# Reading a Designed Interface on Peptide-methionine (R)-S-oxide Reductase

The target is a eukaryotic peptide-methionine (R)-S-oxide reductase, and the binder is a small protein of 86 residues.

Target sequence: MSVSVLSKGSVKKTDQEWKSLLSREEYRILREKGTERAGSGEYDKFYPKKGEGHFACRGCGNPLYSAAAKFNSGCGWPAFDKCYKGAVTTHVDNSFGMRRVEIVCGACGGHLGHVFEGERMTDTNERHCVNSVSIRFVKGVEPSGADEEKVTGY

Starting binder sequence: NAEKRFLKNVKKVHKEFMREMEKEAAKVDPKLELKMDKLREAILQPLISRAFRLKNKKPNVKKSDIKKIAKKLFKKFLKQVKKIEQ

Every structure here is a model, and every effect on binding is a computed judgement of how well the modelled interface holds together, not a laboratory measurement.

## Helix 2 across T35, W77 and R100

The first mutant carries K38->Q + R40->E, both on binder helix 2, and its modelled interface deteriorates. In the starting design, K38 hydrogen-bonds to the backbone of the target's E32 and lies against the target's K33 and F96. Q38 bonds to the backbone of K33 instead and keeps F96. R40 sits close to the target's R37, a like charge; E40 leaves R37 and rests on the target's W77. Nearby, the unchanged binder residue E41 loses its salt bridge with the target's R100, and binder Q45 loses a hydrogen bond there. Those losses probably matter, though the two substitutions cannot be separated. The starting design remains the best design so far.

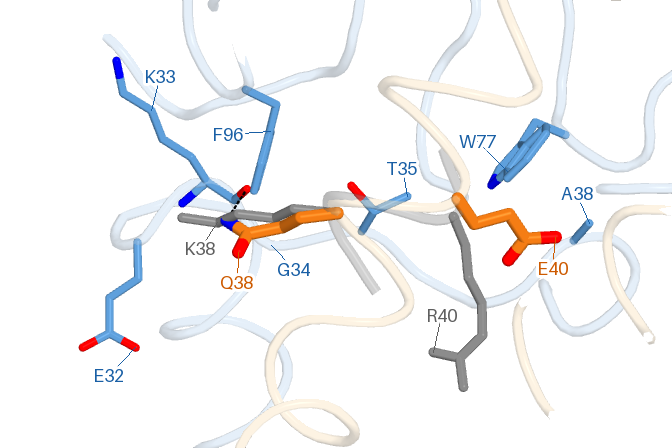
K38->Q and R40->E near target residues K33, T35, W77 and F96, with the old side chains in gray, the new ones in orange and the target in blue. Here and below, any dashes link polar atoms that lie close in one sampled model; the text follows the consensus of the predictions, so the two can differ.

The next mutant combines K38->P + E41->A + L44->K, again all on helix 2, and is predicted to be harmful. P38 keeps only the contact with the target's F96. E41 starts with a hydrogen bond to the target's T35, a salt bridge with R100 and contact with T35 and W77; A41 retains just the contact. K44 still lies on W77, as L44 does, and adds a hydrogen bond to the backbone of the target's C75. Alanine has no charge to offer R100, which likely contributes to the result. The mutant is set aside.

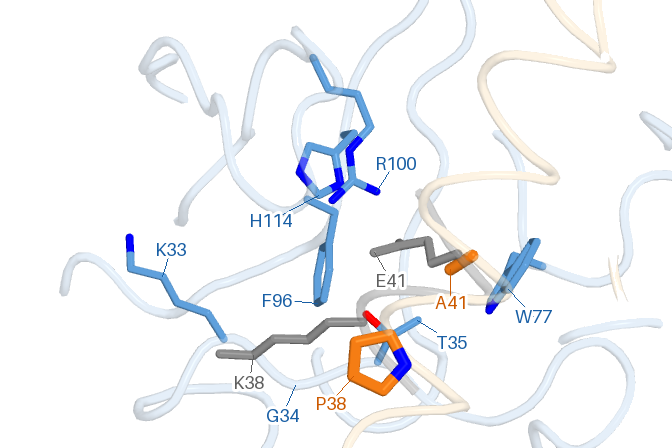
E41->A and K38->P beside target residues T35, W77, F96 and R100.

With R40->Q + A42->Q on helix 2 and I84->H on helix 3, the predicted effect is neutral. Q40 merely grazes the target's R37. Q42 keeps A42's contact with the target's F96 and gains hydrogen bonds to T35 and R100, while H84 gives up a light touch on F96. Elsewhere, binder D37 loses its salt bridge with the target's R28, and binder K38 loses its hold on E32 and K33. Gains and losses may simply offset each other. The best design so far does not change.

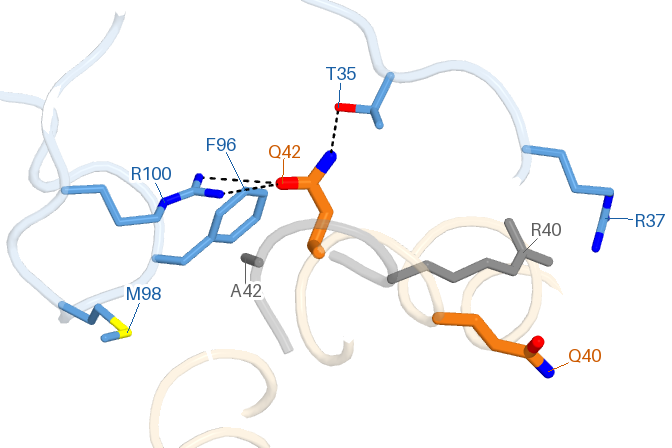
A42->Q and R40->Q near target residues T35, R37, F96 and R100.

E22->D on helix 1, E41->D on helix 2 and I84->N on helix 3 come together in a mutant that is expected to hurt binding. D22 gains a salt bridge with the target's R37, where E22 only brushes it, and N84 loses I84's faint contact with F96. D41 keeps its hydrogen bond to the target's T35 but loses both W77 and the salt bridge with R100. Aspartate is shorter than glutamate, so it may not reach far enough. The starting design stays in place.

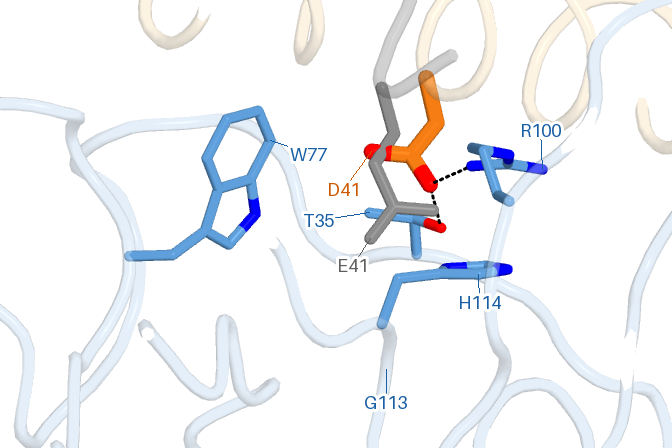
E41->D near target residues T35, W77 and R100.

## Helix 1 beside the G74 loop

The next mutant pairs H14->R on helix 1 with R53->K on helix 2, and is expected to help. H14 scarcely meets the target's C75; R14 hydrogen-bonds to the backbone of G74 and lies against C75 and G76. At the other site, K53 exchanges R53's hydrogen bond to the backbone of the target's E117 for contact with G118. Arginine's longer side chain plausibly explains the new reach along the loop, but the gain belongs to the pair. Both substitutions are carried forward.

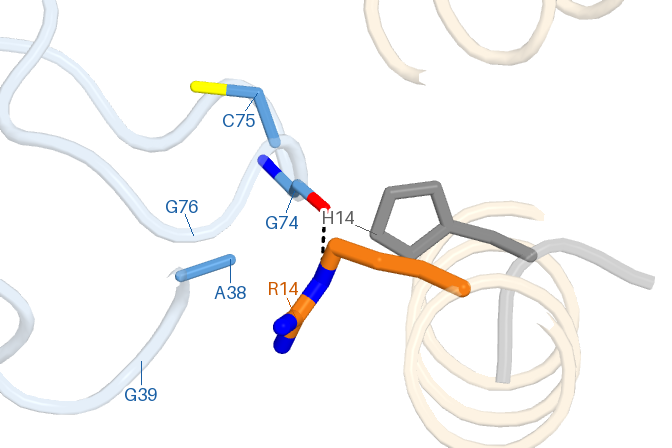
H14->R beside target residues G74, C75 and G76.

From this new best design, R14->N + E41->Q gives a predicted effect that is negative. N14 has no lasting contact with the target, so the bond to G74 and the contacts with C75 and G76 disappear. Q41 hydrogen-bonds to the target's T35 but loses W77 and the salt bridge with R100. A neutral glutamine cannot replace that charge pairing, which probably counts against it, alongside whatever the loss at position 14 costs. Neither substitution is kept.

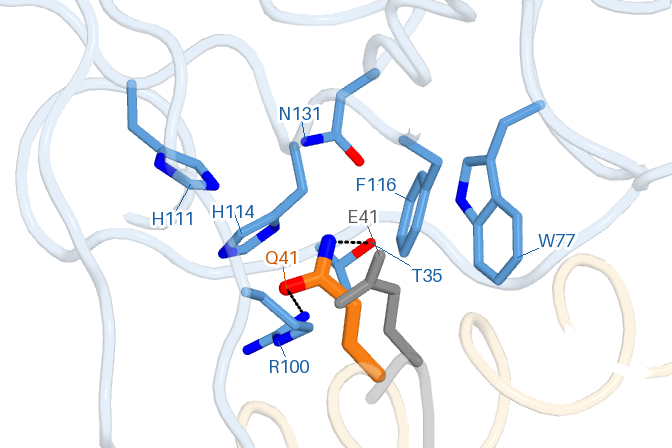
E41->Q near target residues T35, W77 and R100.

In the mutant with L7->F on helix 1 and L44->F on helix 2, the modelled interface deteriorates. F7 loses L7's light touch on the target's N72, S73 and G74. F44 stays on the target's W77 and also reaches A38, but binder E41 no longer touches W77. Binder E33 and D37 even gain salt bridges with the target's R37. The contacts alone do not settle why the result is worse; the bulk of phenylalanine may disturb the neighbours. The best design so far stands.

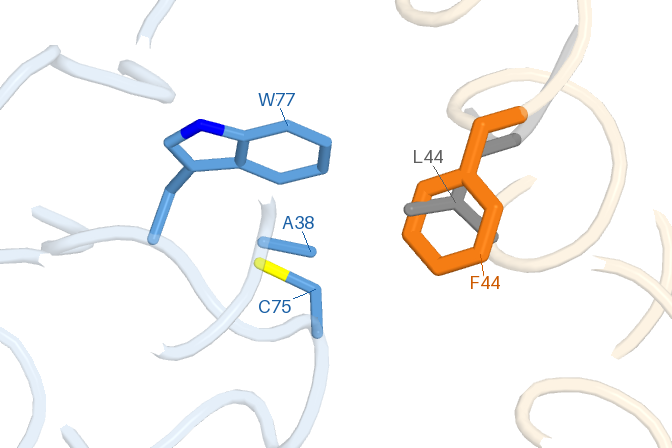
L44->F near target residues A38, C75 and W77.

Two helix 1 substitutions follow, K11->I + M18->N, and the modelled interface improves. The contacts hardly move: I11 lies against the target's G74 just as K11 does, and N18 skims R37 and A38 where M18 skims A38 alone. Nothing in these contacts explains the gain, and the pair cannot be split. Both substitutions join the best design so far.

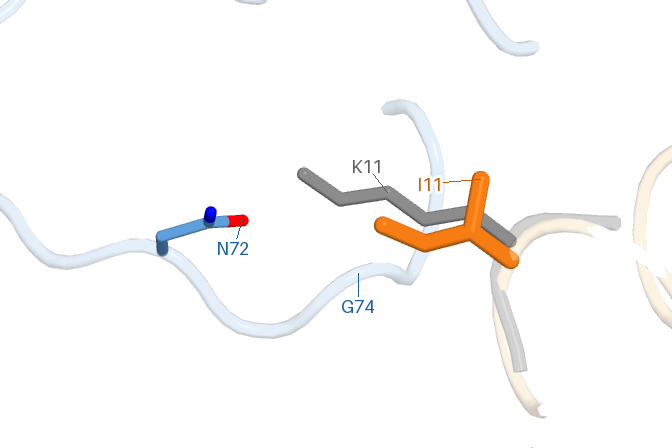
K11->I beside target residues N72 and G74.

L7->K + R14->K on helix 1 and I48->L on helix 2 make a mutant predicted to be severely harmful. K7 gains a hydrogen bond to the backbone of the target's N72. K14 keeps R14's contact with C75 but loses the hydrogen bond to the backbone of G74. L48 covers C75 just as I48 does. Farther away, binder Q45 loses its hydrogen bond to the target's R127. The lost bonds may contribute, yet the contacts do not account for so large a drop. All three substitutions are dropped.

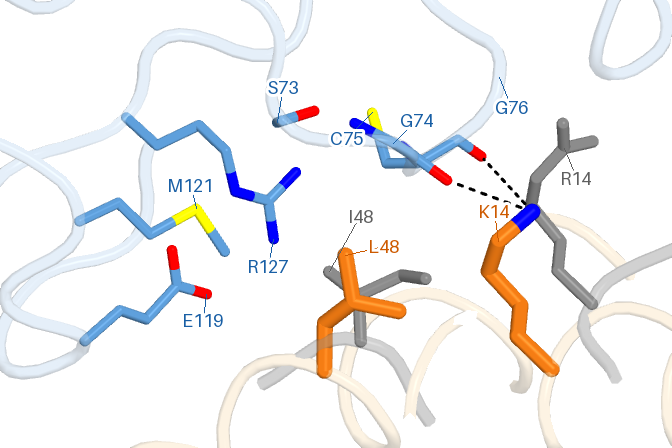
I48->L and R14->K near target residues G74, C75 and M121.

## Position 45 and its neighbours

Q45->H on helix 2 and Q80->L on helix 3 together are predicted to be harmless, with no real change either way. Q45 touches the target's F116 and hydrogen-bonds to R127; H45 gives up that bond and lies against W77, F116 and C129. L80 loses Q80's hydrogen bond to the backbone of the target's F96 and barely meets that residue. The broader contact of the histidine ring may balance the lost bonds. Neither substitution is adopted here.

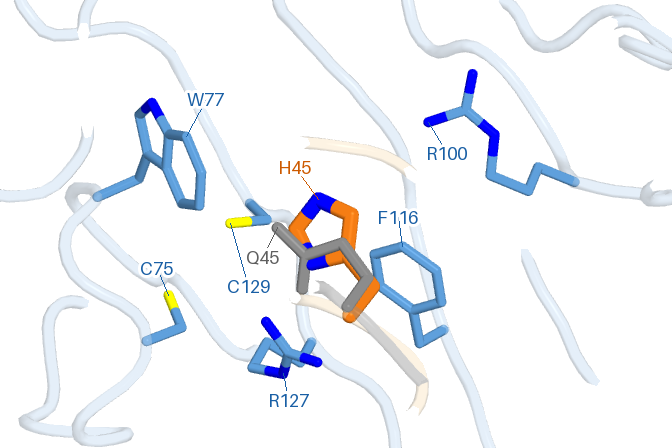
Q45->H among target residues W77, F116, R127 and C129.

Another mutant places R40->I + Q45->H + F52->Y on helix 2, and its predicted effect is positive. H45 now hydrogen-bonds to the target's R100 and rests on H114 and F116, replacing Q45's bond to R127. Position 40 has no lasting contact before or after, and Y52 keeps F52's contact with the target's M121. Histidine is both aromatic and polar, which plausibly suits this mixed patch. Still, the same Q45->H makes no difference alongside Q80->L, so it cannot take the credit alone. All three substitutions are carried forward.

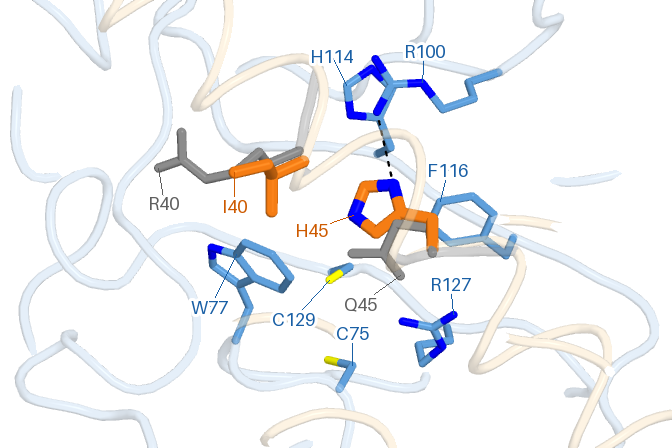
Q45->H and R40->I near target residues R100, H114 and F116.

With I11->F on helix 1 and L44->M on helix 2, the mutant is expected to bind less well. F11 only skims the target's G74, which I11 covers properly. M44 stays on W77, as L44 does. Binder L7 also loses its contact with the target's N72, although binder K38 regains a hydrogen bond to the backbone of E32. The bulky ring at position 11 may fit poorly here, but the two substitutions remain entangled. The best design so far is unchanged.

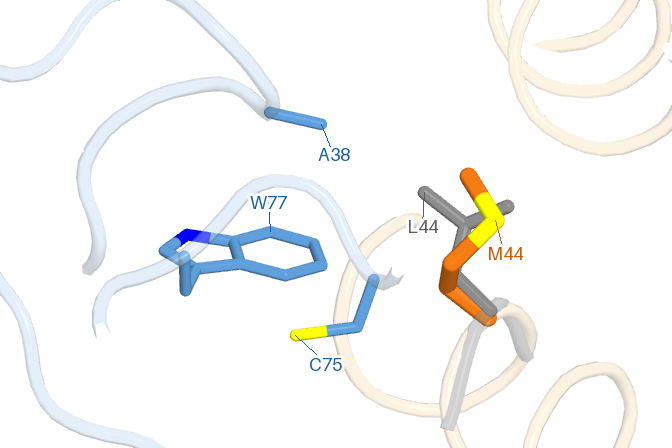
L44->M near target residues A38, C75 and W77.

R14->M on helix 1 and H45->D on helix 2 form a mutant predicted to be harmful. M14 still touches the target's C75 but loses the hydrogen bond to the backbone of G74. D45 builds a salt bridge with the target's R100 and keeps F116, at the cost of H45's contact with H114. Methionine's nonpolar side chain cannot replace arginine's hydrogen bond, a likely part of the problem, and the new salt bridge does not rescue the pair. R14 and H45 stay.

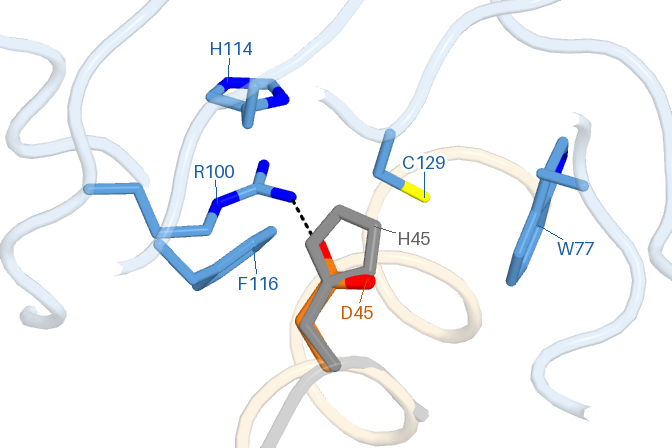
H45->D among target residues R100, H114 and F116.

## The F96 side and the ends of the helices

V10->I on helix 1 and K38->N on helix 2 leave the predicted interface about as good as before. I10 loses V10's slight touch on the target's S73 and G74. N38 preserves K38's hydrogen bond to the backbone of K33, adds one to the backbone of T35, and remains against F96. Asparagine is polar enough to do lysine's bonding work here, which may be why the change is tolerated. The mutant does not replace the best design so far.

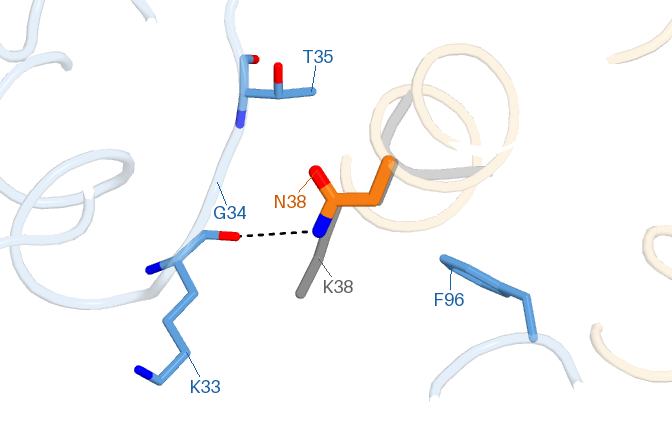
K38->N near target residues K33, T35 and F96.

I11->L on helix 1, P46->A on helix 2 and Q80->R on helix 3 give a mutant whose predicted effect is negligible. L11 covers the target's G74 as I11 does. A46 lightly touches M98, where P46 has no lasting contact. R80 keeps both Q80's contact with F96 and its hydrogen bond to the backbone there. Each newcomer preserves the main local contacts, a reasonable explanation for the level result. The previous residues are retained.

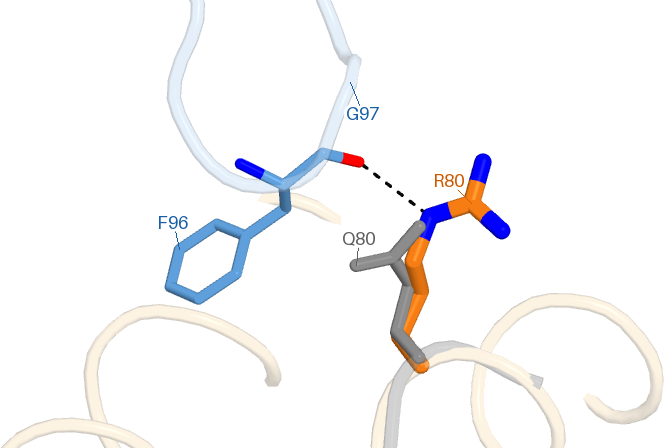
Q80->R beside target residues F96 and G97.

The helix 2 pair K38->R + L39->K is expected to hurt. R38 loses K38's hydrogen bond to the backbone of the target's K33 and settles on G34 and F96. K39 still touches F96, as L39 does. Elsewhere, binder E33 loses its salt bridge with the target's R37 while binder E22 gains one. Putting a charge where a nonpolar leucine meets an aromatic ring may be unfavorable, although position 38 changes too. Both substitutions are left behind.

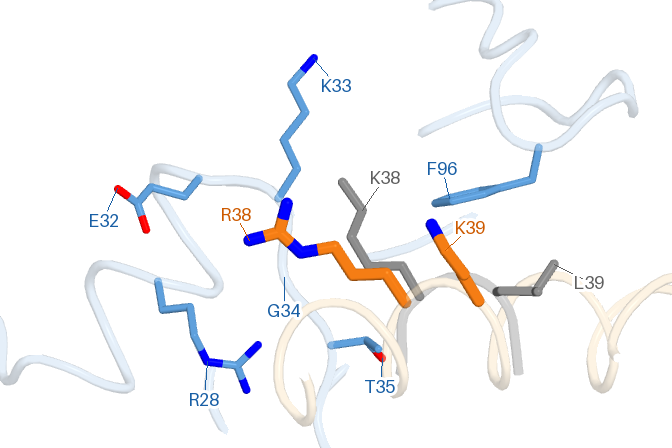
K38->R and L39->K near target residues K33, G34 and F96.

A42->R + Y52->K on helix 2 and Q80->P on helix 3 make a mutant whose modelled interface deteriorates badly. R42 keeps F96 but leaves the target's M98 and crowds R100, a like charge. K52 gives up Y52's contact with M121 for faint touches on E119 and R120, and P80 loses every lasting contact. Binder H45 also loses its hydrogen bond to R100. Repulsion between the two arginines is a likely contributor, but three sites change at once. The best design so far holds.

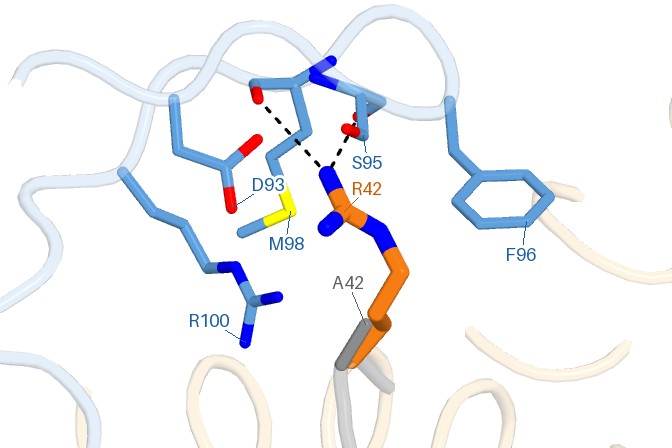
A42->R near target residues F96, M98 and R100.

L7->S on helix 1, L39->W on helix 2 and K76->L on helix 3 combine in a mutant predicted to be harmful. S7 loses L7's contact with the target's N72. W39 covers M98 as well as F96, but binder Q80 and I84 both lose their places on F96. L76 only grazes M98, where K76 rests firmly. Tryptophan's bulk may be pushing neighbours aside, though the other substitutions could share the blame. None is kept.

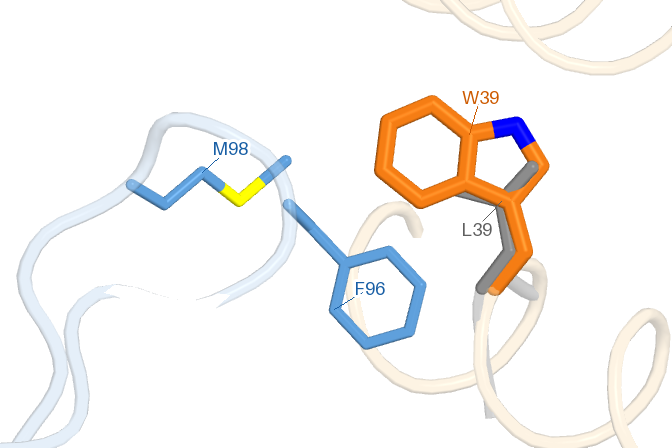
L39->W against target residues F96 and M98.

E22->K on helix 1 and S49->V on helix 2 yield a mutant with an essentially unchanged prediction. K22 comes near the target's R37, a like charge, where E22 only brushes it. V49 loses S49's hydrogen bond to the target's E119 and its contact there, but rests on F116 instead. Nonpolar valine suits that aromatic neighbour, which may make up for the lost bond. E22 and S49 remain.

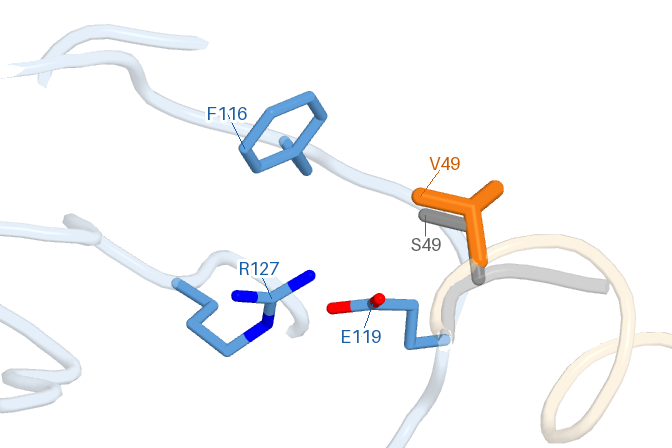
S49->V near target residues F116 and E119.

## The resulting interface

The best design overall carries H14->R, R53->K, K11->I, M18->N, R40->I, Q45->H and F52->Y, and its predicted interface is far better than that of the starting design.

Final binder sequence: NAEKRFLKNVIKVRKEFNREMEKEAAKVDPKLELKMDKLIEAILHPLISRAYKLKNKKPNVKKSDIKKIAKKLFKKFLKQVKKIEQ

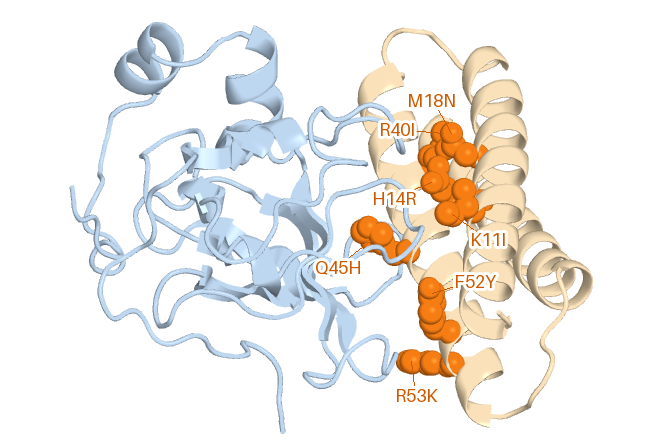
The whole final complex, with the target in pale blue, the binder in pale orange and the side chains that differ from the start as orange spheres.

## What this target wants from a binder

The clearest preference in the predictions is for glutamate at binder position 41. Alanine, aspartate and glutamine all lose the salt bridge with the target's R100, and every mutant carrying one is predicted to be worse, though each has other substitutions too. Around R100, the predictions also disfavor a positive charge: arginine at position 42 appears in a badly failing mutant, whereas neutral glutamine there is tolerated.

Along the G74 loop, they favor a long arginine at position 14. Asparagine, lysine and methionine all lose its hydrogen bond, always in mutants that fare worse. Position 11 seems to want a mid-sized nonpolar side chain: isoleucine arrives with a gain, leucine is tolerated, and phenylalanine sits in a weaker mutant.

Leucine is the safest choice at 44, against W77, and at 39, against F96; every mutant that replaces either is predicted to be worse, always with companion changes. Histidine at 45 is neutral in one setting and part of a gain in another, so its benefit depends on context. Position 38 favors a polar side chain that bonds to the loop backbone, as lysine and asparagine do, but glutamine's poor showing beside R40->E leaves doubt.

Other places are more forgiving. Position 80 accepts leucine or arginine, and 49 accepts valine. What the predictions advise against is trading the R100 salt bridge or the G74 hydrogen bond for new contacts elsewhere, and assuming that a larger side chain or an extra contact must improve the whole.